Designing a minibinder against a bacterial arsenite methyltransferase

Target sequence: MRLELKEDSSVLEVGPGPGYFSIPIAKRLQTGRLVLADIQQEMLEYARKRIQKKRIENVDYYLCDGKKIDLQDESFDRIFMVTVIGEIENKQDYIREFYRLMKKDGIISISELAGDPDKLTISEVKDLFENSGFEFYKIYGNDKNYTINFVKK

Starting binder, 73 residues: MRRLRRLSKRTRRRIKRLYQFFRHLGLSIREFAEAWFEVPPFKNKEEAKELLEDIPLSEKDRKFFEKLIEEKQ

Co-folded model of the target and the binder:
């Protein structure tokens, strides 16, 4: 698994949409937790209903205002997003927030797919994250479809 | 009849890429199928079959999905 999850990980998923990945991820966090952050209240409510119906209890929901993520410093082992980083307008501000939110030795994972009009190249994502204090860790795939992982040291 | 509803090329590409996401994250084909039928990107069986043709599945996995499409009415 490219996220390198542990069953006790605290995980933040940014832009989960209707929660395609959220349920299988939450099930892998047997003693951990998942926070879903989205700017769309309706998407979070939809995901909440699906998750509650499956009796998954280790998930919390955060409605973003598009500026800051008012969650506790150094509280996440993993942060991940899929086709989301290109949609964020003030990317550097949010990447600083991700850095603040992540524990030391935590991993942030960025995935992009071909065909997304907002897709960034691997080089563009590396520049953004390394300029905000993250250290490149590992890459899977290529510029068409990739997952790139960074670590907070 | 004389009016056909066709999925846009953009929609078809997005669904194919969603499947590839599951592979990128190491999620199973069954987890993908579960999410697909719970939050359907399709309105009926015909659309489901059309979208399935764009997904690079093994013959075994394709038969699994096709069976689920017929069962879900």
């Amino acid at each position: 698994m490219r996220l390198e999850l542990k069953e006790d990980s605290s995980v933040l998923e940014v832009g989960p949409g209707p929660g395609y990945f959220s349920i299988p991820i939450a099930k892998r966090l047997q003693t951990g937790r998942l926070v879903l952050a989205d700017i769309q209240q309706e998407m979070l409510e939809y995901a909440r209903k699906r998750i509650q119906k499956k009796r998954i209890e280790n998930v919390d929901y955060y409605l973003c205002d598009g500026k800051k993520i008012d969650l506790q410093d150094e509280s996440f082992d993993r942060i991940f997003m899929v086709t989301v980083i290109g949609e964020i307008e003030n990317k550097q501000d949010y990447i600083r927030e991700f850095y603040r939110l992540m524990k030391k030795d935590g991993i942030i994972s960025i995935s992009e797919l071909a065909g997304d009009p907002d897709k960034l190249t691997i080089s563009e994502v590396k520049d953004l994250f390394e300029n905000s204090g993250f250290e490149f860790y590992k890459i899977y795939g290529n510029d068409k479809n990739y997952t790139i992982n960074f670590v907070k040291k | 009849m004389r009016r056909l509803r066709r999925l846009s090329k953009r929609t078809r590409r997005r669904i194919k890429r969603l499947y590839q996401f599951f592979r990128h994250l190491g999620l199973s084909i069954r987890e993908f199928a579960e999410a697909w039928f719970e939050v359907p990107p399709f309105k009926n069986k015909e659309e489901a079959k059309e979208l399935l043709e764009d997904i690079p599945l093994s013959e075994k996995d394709r038969k699994f999905f096709e069976k689920l499409i017929e069962e879900k009415q």

The site on the target spans a helical surface (F21, P24, R28, R50, K54), strand residues (V82, L113, N145 to T147) and nearby loops (R2, L3, Y20, A114). The binder meets it with two helices and the loop between them. All structures and binding outcomes here come from computation, not measurement. Each variant is compared with the parent, the best design up to that point, and substitutions always refer to the binder.

1. Q: What does L27I/E31D/E34L do?

A: It is predicted to be harmful, and the parent stays. In the parent, loop residue L27 touches target P24, while E31 and E34 in helix 2 form salt bridges with target R28 and K54. The variant has no reliable modelled placement. Shortening one acid and removing the other may weaken the charge pairing, though no substitution is tested alone.

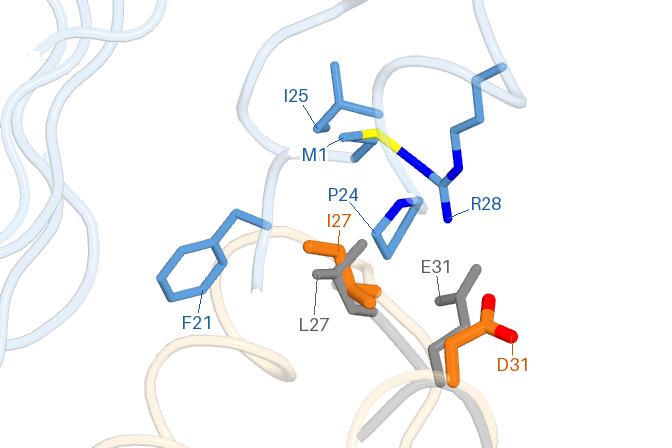
L27I and E31D near target P24 and R28, with old side chains in gray, new ones in orange and target residues in blue. The close-ups each come from a single predicted structure, whose polar contacts are dashed; the text follows the consensus of the predictions, so the two can differ.

2. Q: How does R17V/F21L/A35N fare?

A: It is predicted to be harmless but no real gain, so the parent is kept. In helix 1, V17 gives up arginine's hydrogen bond to the target A114 backbone and touches N145. L21 still meets target F21, V82 and S111 but loses L113. In helix 2, N35 adds hydrogen bonds to target R50 and the Y20 backbone. Gains and losses may cancel.

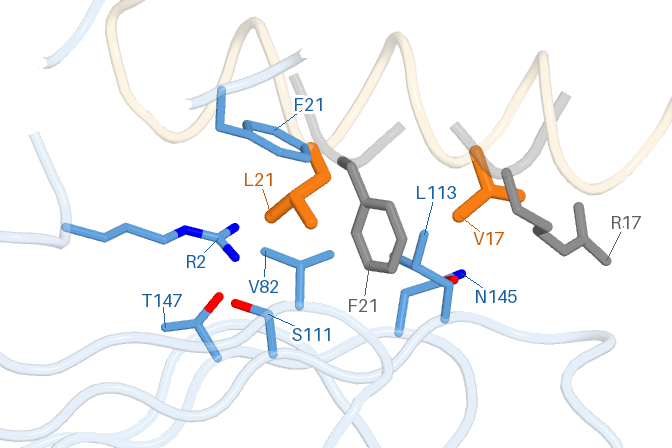
F21L and R17V beside target F21, V82, L113 and N145.

3. Q: What follows from F21K/L27G/E31S?

A: The variant is predicted to bind more weakly and is dropped. Its position on the target is uncertain. Lysine puts a charge where phenylalanine lay against target F21, V82 and L113, glycine removes the side chain that met target P24, and serine cannot form a salt bridge with target R28. Any of these could contribute.

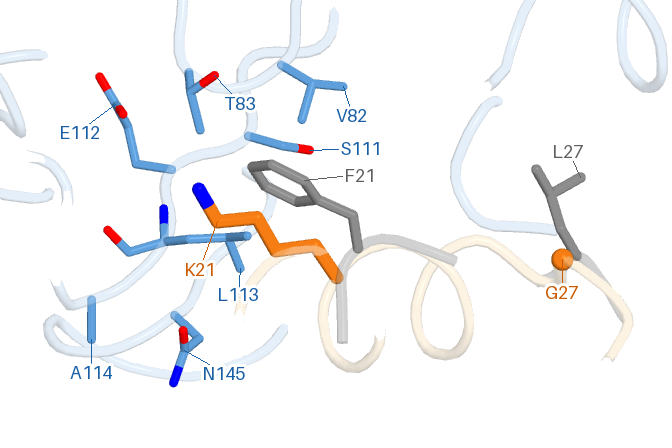
F21K and L27G overlaid on the parent's pose, with target V82, S111 and L113.

4. Q: What happens with F21Q/L27F?

A: The pair is predicted to be helpful and becomes the parent. Q21 retains contact with target F21 and L113 but loses V82 and S111. Where leucine touched only target P24, F27 also reaches M1, F21 and I25, and binder H24 gains hydrogen bonds to target T147 and the Y146 backbone. A broad ring plausibly suits this nonpolar patch, although the credit cannot be divided.

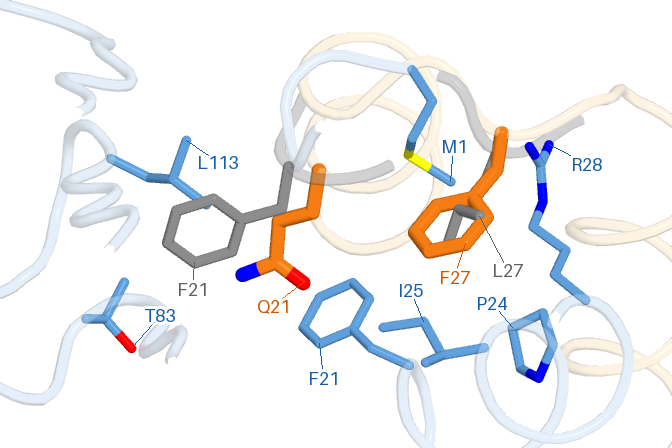
F21Q and L27F among target M1, F21, P24, I25 and L113.

5. Q: What does Q20L/E38D/P40A do?

A: This variant is predicted to bind much more tightly and is carried forward. In helix 2, the parent's E38 pairs with target K54, whereas the shorter D38 pairs with both R50 and K54. Positions 20 (helix 1) and 40 (a loop) have no lasting target contact before or after. Better charge pairing may help, but so may changes in the binder's own fold.

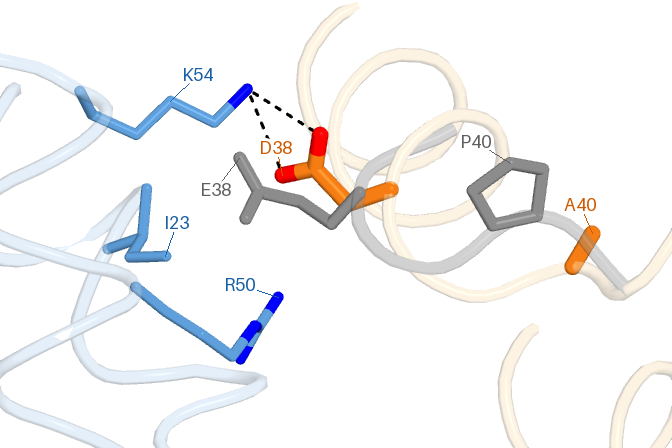
E38D and P40A, with target I23, R50 and K54.

6. Q: How does L18R/S28A/E31D fare?

A: Much weaker binding is predicted, and the parent stands. R18 in helix 1 still touches target Y20, loop position 28 still only grazes target R28, and D31 keeps its contact with target P24 and salt bridge to R28. Binder F22 loses target P24, but the contacts hardly explain so large a drop.

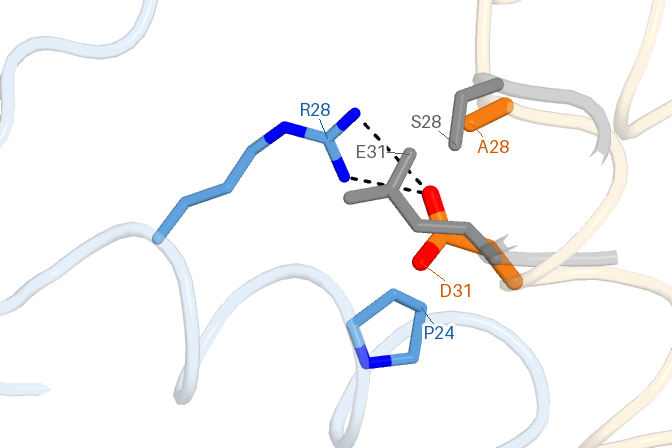
E31D and S28A near target P24 and R28.

7. Q: What comes of R14I/E31W?

A: These substitutions are predicted to be very harmful and are not kept. The variant cannot be placed with confidence. R14 in helix 1 only brushed target Y20, so the likelier cause is a bulky, neutral tryptophan replacing the acid that paired with target R28.

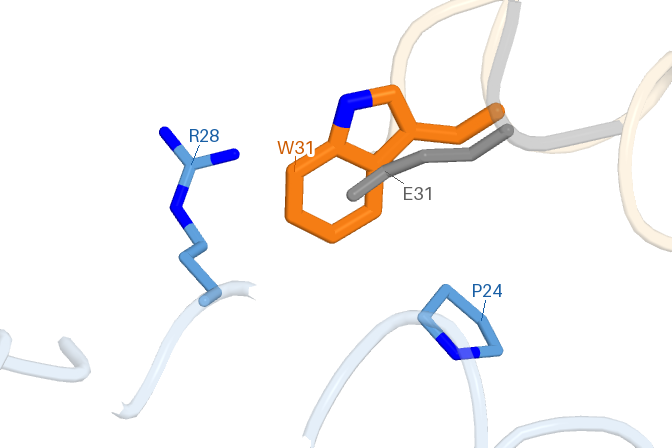
E31W beside target P24 and R28.

8. Q: What happens with R17H/H24L?

A: Predicted binding is about the same, leaving the parent in place. H17 touches target L113 but loses the hydrogen bond to the A114 backbone. L24, in helix 1, hydrogen-bonds to target R2 and T147 through its backbone and still lies against L113, N145 and Y146. Histidine's polar ring therefore seems dispensable here.

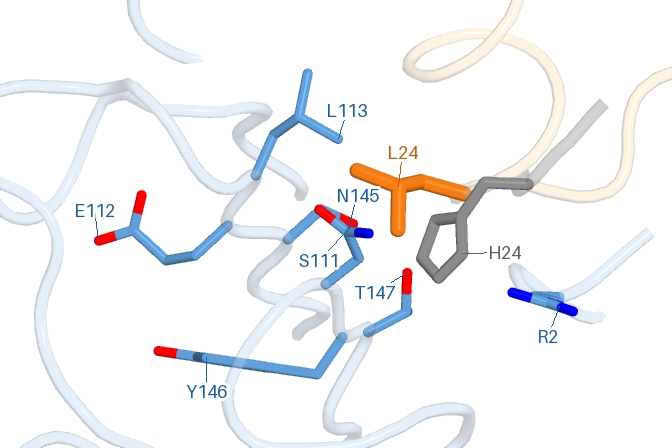
H24L among target R2, L113, N145, Y146 and T147.

9. Q: What follows from Q21V/H24I/F27Q?

A: The set is predicted to be strongly harmful and is discarded. No dependable complex emerges. Glutamine replaces the ring that covered target M1, F21, P24 and I25, a plausible cost. Valine and isoleucine also put beta-branched side chains into helix 1 near target L113, but their share is unknown.

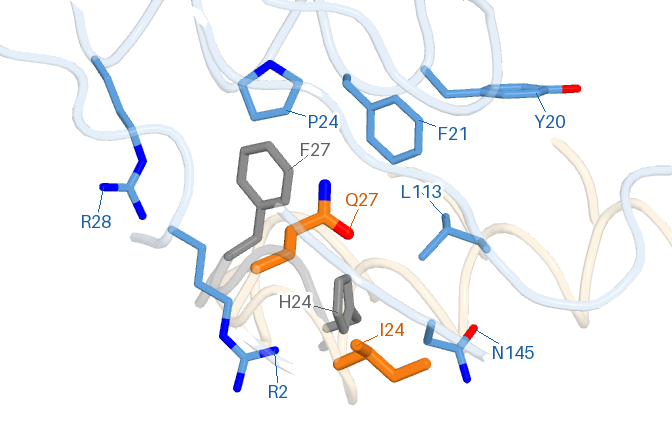
H24I and F27Q overlaid on the parent's pose, with target R2, F21, P24 and L113.

10. Q: What does F22M/S28Q do?

A: The variant is predicted to bind far more weakly, so the parent remains. F22 in helix 1 rests against target Y20, F21 and P24, while M22 reaches only F21. Position 28 makes just glancing contact with target R28 either way. This suggests that a flexible methionine covers the patch less well than a flat ring.

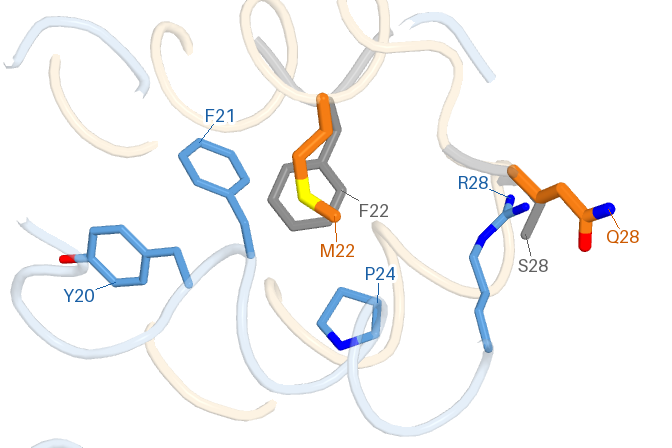
F22M and S28Q with target Y20, F21, P24 and R28.

11. Q: How does L25P/F27N/E31A fare?

A: It is predicted to be very harmful and is set aside. The modelled pose is unreliable. The parent's L25, in helix 1, touches target L3, F21 and V82 and shares a backbone hydrogen bond with R2. Proline may distort that backbone, while N27 removes the aromatic ring and A31 the acid facing target R28.

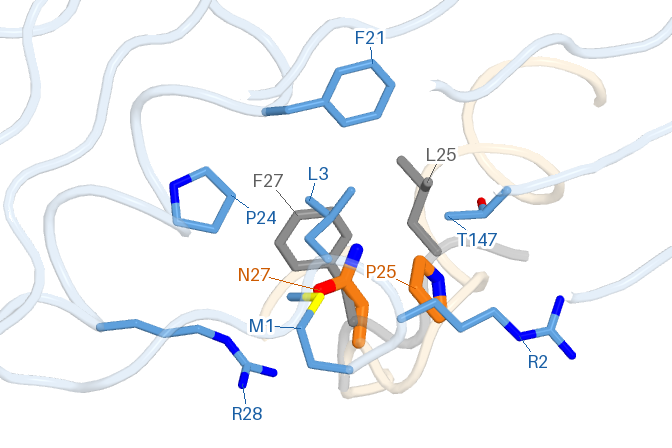
F27N and L25P overlaid on the parent's pose, with target R2, L3, F21 and P24.

12. Q: What comes of L25Q/D38N?

A: Binding is predicted to be far weaker, and neither substitution is kept. No clear binding arrangement is found. Glutamine brings a polar amide to the nonpolar surface of target L3, F21 and V82. Asparagine keeps aspartate's size but lacks the charge that paired with target R50 and K54. Either could be costly.

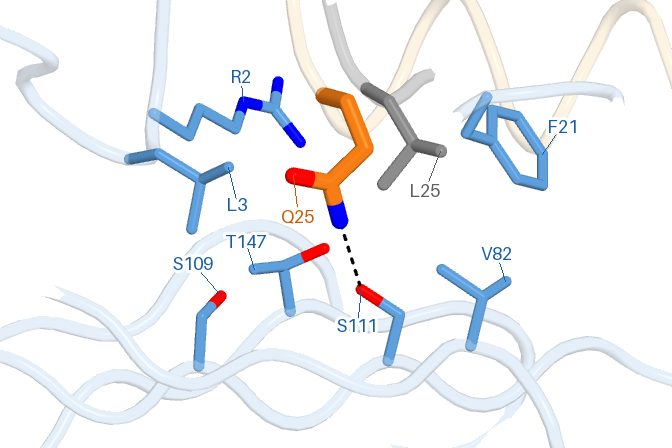
L25Q near target R2, L3, F21 and V82.

13. Q: What happens with L18I/H24Y/E31W?

A: The parent is retained, as this set is predicted to be strongly harmful. Its placement is in doubt. Isoleucine reshapes the side chain that met target Y20, and tyrosine may crowd target N145 and Y146. E31W again removes the partner of target R28, making it a suspect shared with variant 7.

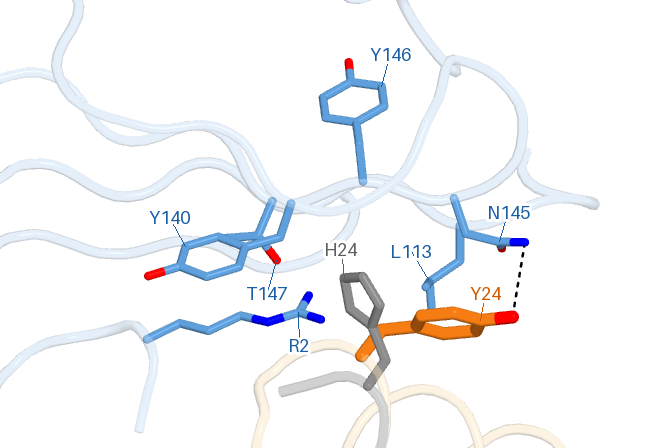
H24Y beside target R2, L113, N145 and Y146.

14. Q: What follows from R17K/F27H/D38E?

A: It is predicted to bind much more weakly and goes no further. The substitutions look conservative, yet leave no trustworthy pose. Lysine may not reproduce arginine's hydrogen bond to the target A114 backbone, histidine is more polar than the ring it replaces near target P24, and glutamate undoes part of variant 5.

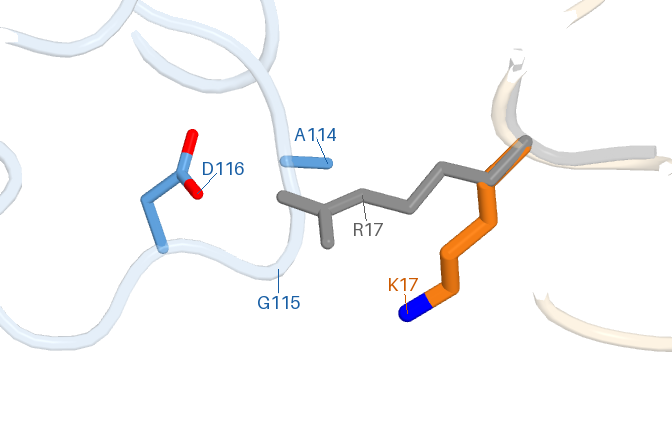
R17K overlaid on the parent's pose, with target A114, G115 and D116.

15. Q: What does L18Q/F22Y/F27W do?

A: The combination is predicted to be very harmful, and the parent holds. The complex is too uncertain to read new contacts. Glutamine makes the contact with target Y20 more polar, while tyrosine and tryptophan enlarge the rings around target F21 and P24. That space may be tight, though no substitution is isolated.

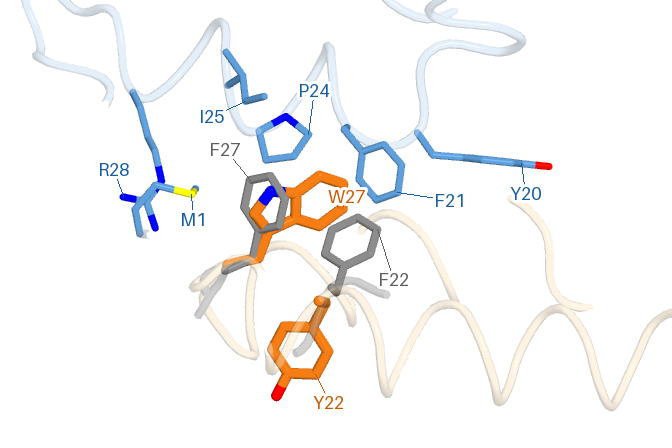
F27W and F22Y overlaid on the parent's pose, with target Y20, F21, P24 and I25.

16. Q: How does I15Y/H24V/A35I fare?

A: It is predicted to bind more tightly and becomes the parent. Unlike alanine, I35 reaches target Y20 and I23. V24 keeps the contacts with target L113, N145 and Y146 and hydrogen-bonds through its backbone to R2 and T147. Position 15 in helix 1 has no stable target contact before or after. Elsewhere, binder Q21 gains target V82 and binder L25 trades target F21 for F80, while binder F22 loses target P24 and binder D38 loses target R50. Added nonpolar contact may outweigh the losses.

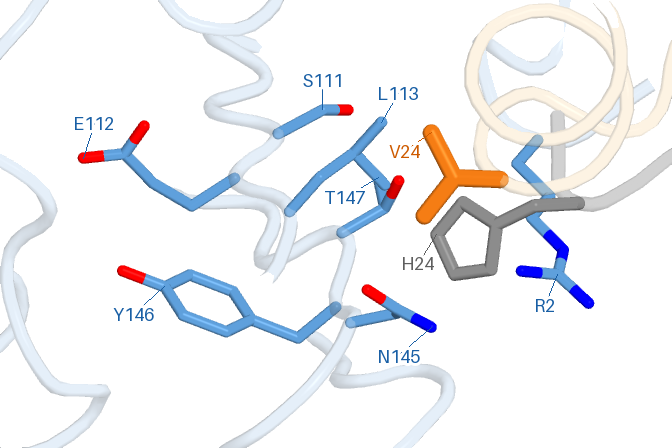
H24V among target R2, L113, N145, Y146 and T147.

Variant 16 is the best design overall, carrying I15Y/Q20L/F21Q/H24V/L27F/A35I/E38D/P40A. Its interface is modelled with confidence, and it is predicted to bind far more tightly than the starting binder.

Final sequence: MRRLRRLSKRTRRRYKRLYLQFRVLGFSIREFAEIWFDVAPFKNKEEAKELLEDIPLSEKDRKFFEKLIEEKQ

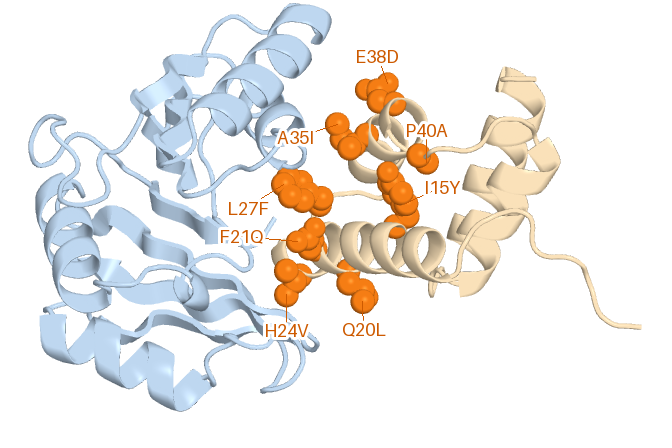
The final complex, with the target in pale blue, the binder in pale orange and side chains that differ from the start as orange spheres.

What does this target want from a binder? The predictions favor a nonpolar center: phenylalanines at binder positions 22 and 27 around target F21, and leucine at 25 against target L3, F80 and V82. Binder L18, I35 and V39 surround target Y20. Binder position 24 bonds through its backbone and accepts histidine, leucine or valine, while 21 accommodates phenylalanine, leucine or glutamine.

At the edges, the predictions favor acids facing the target's basic residues: binder E31 with target R28, E34 with K27 and K54, and D38 with K54. Binder R17 pairs with target D116 in the final model but appears replaceable.

The predictions argue against replacing the phenylalanines at 22 and 27, putting proline or a polar residue at 25, and removing the acids or shortening E31. Because every variant combines substitutions, these preferences remain inferences about each position.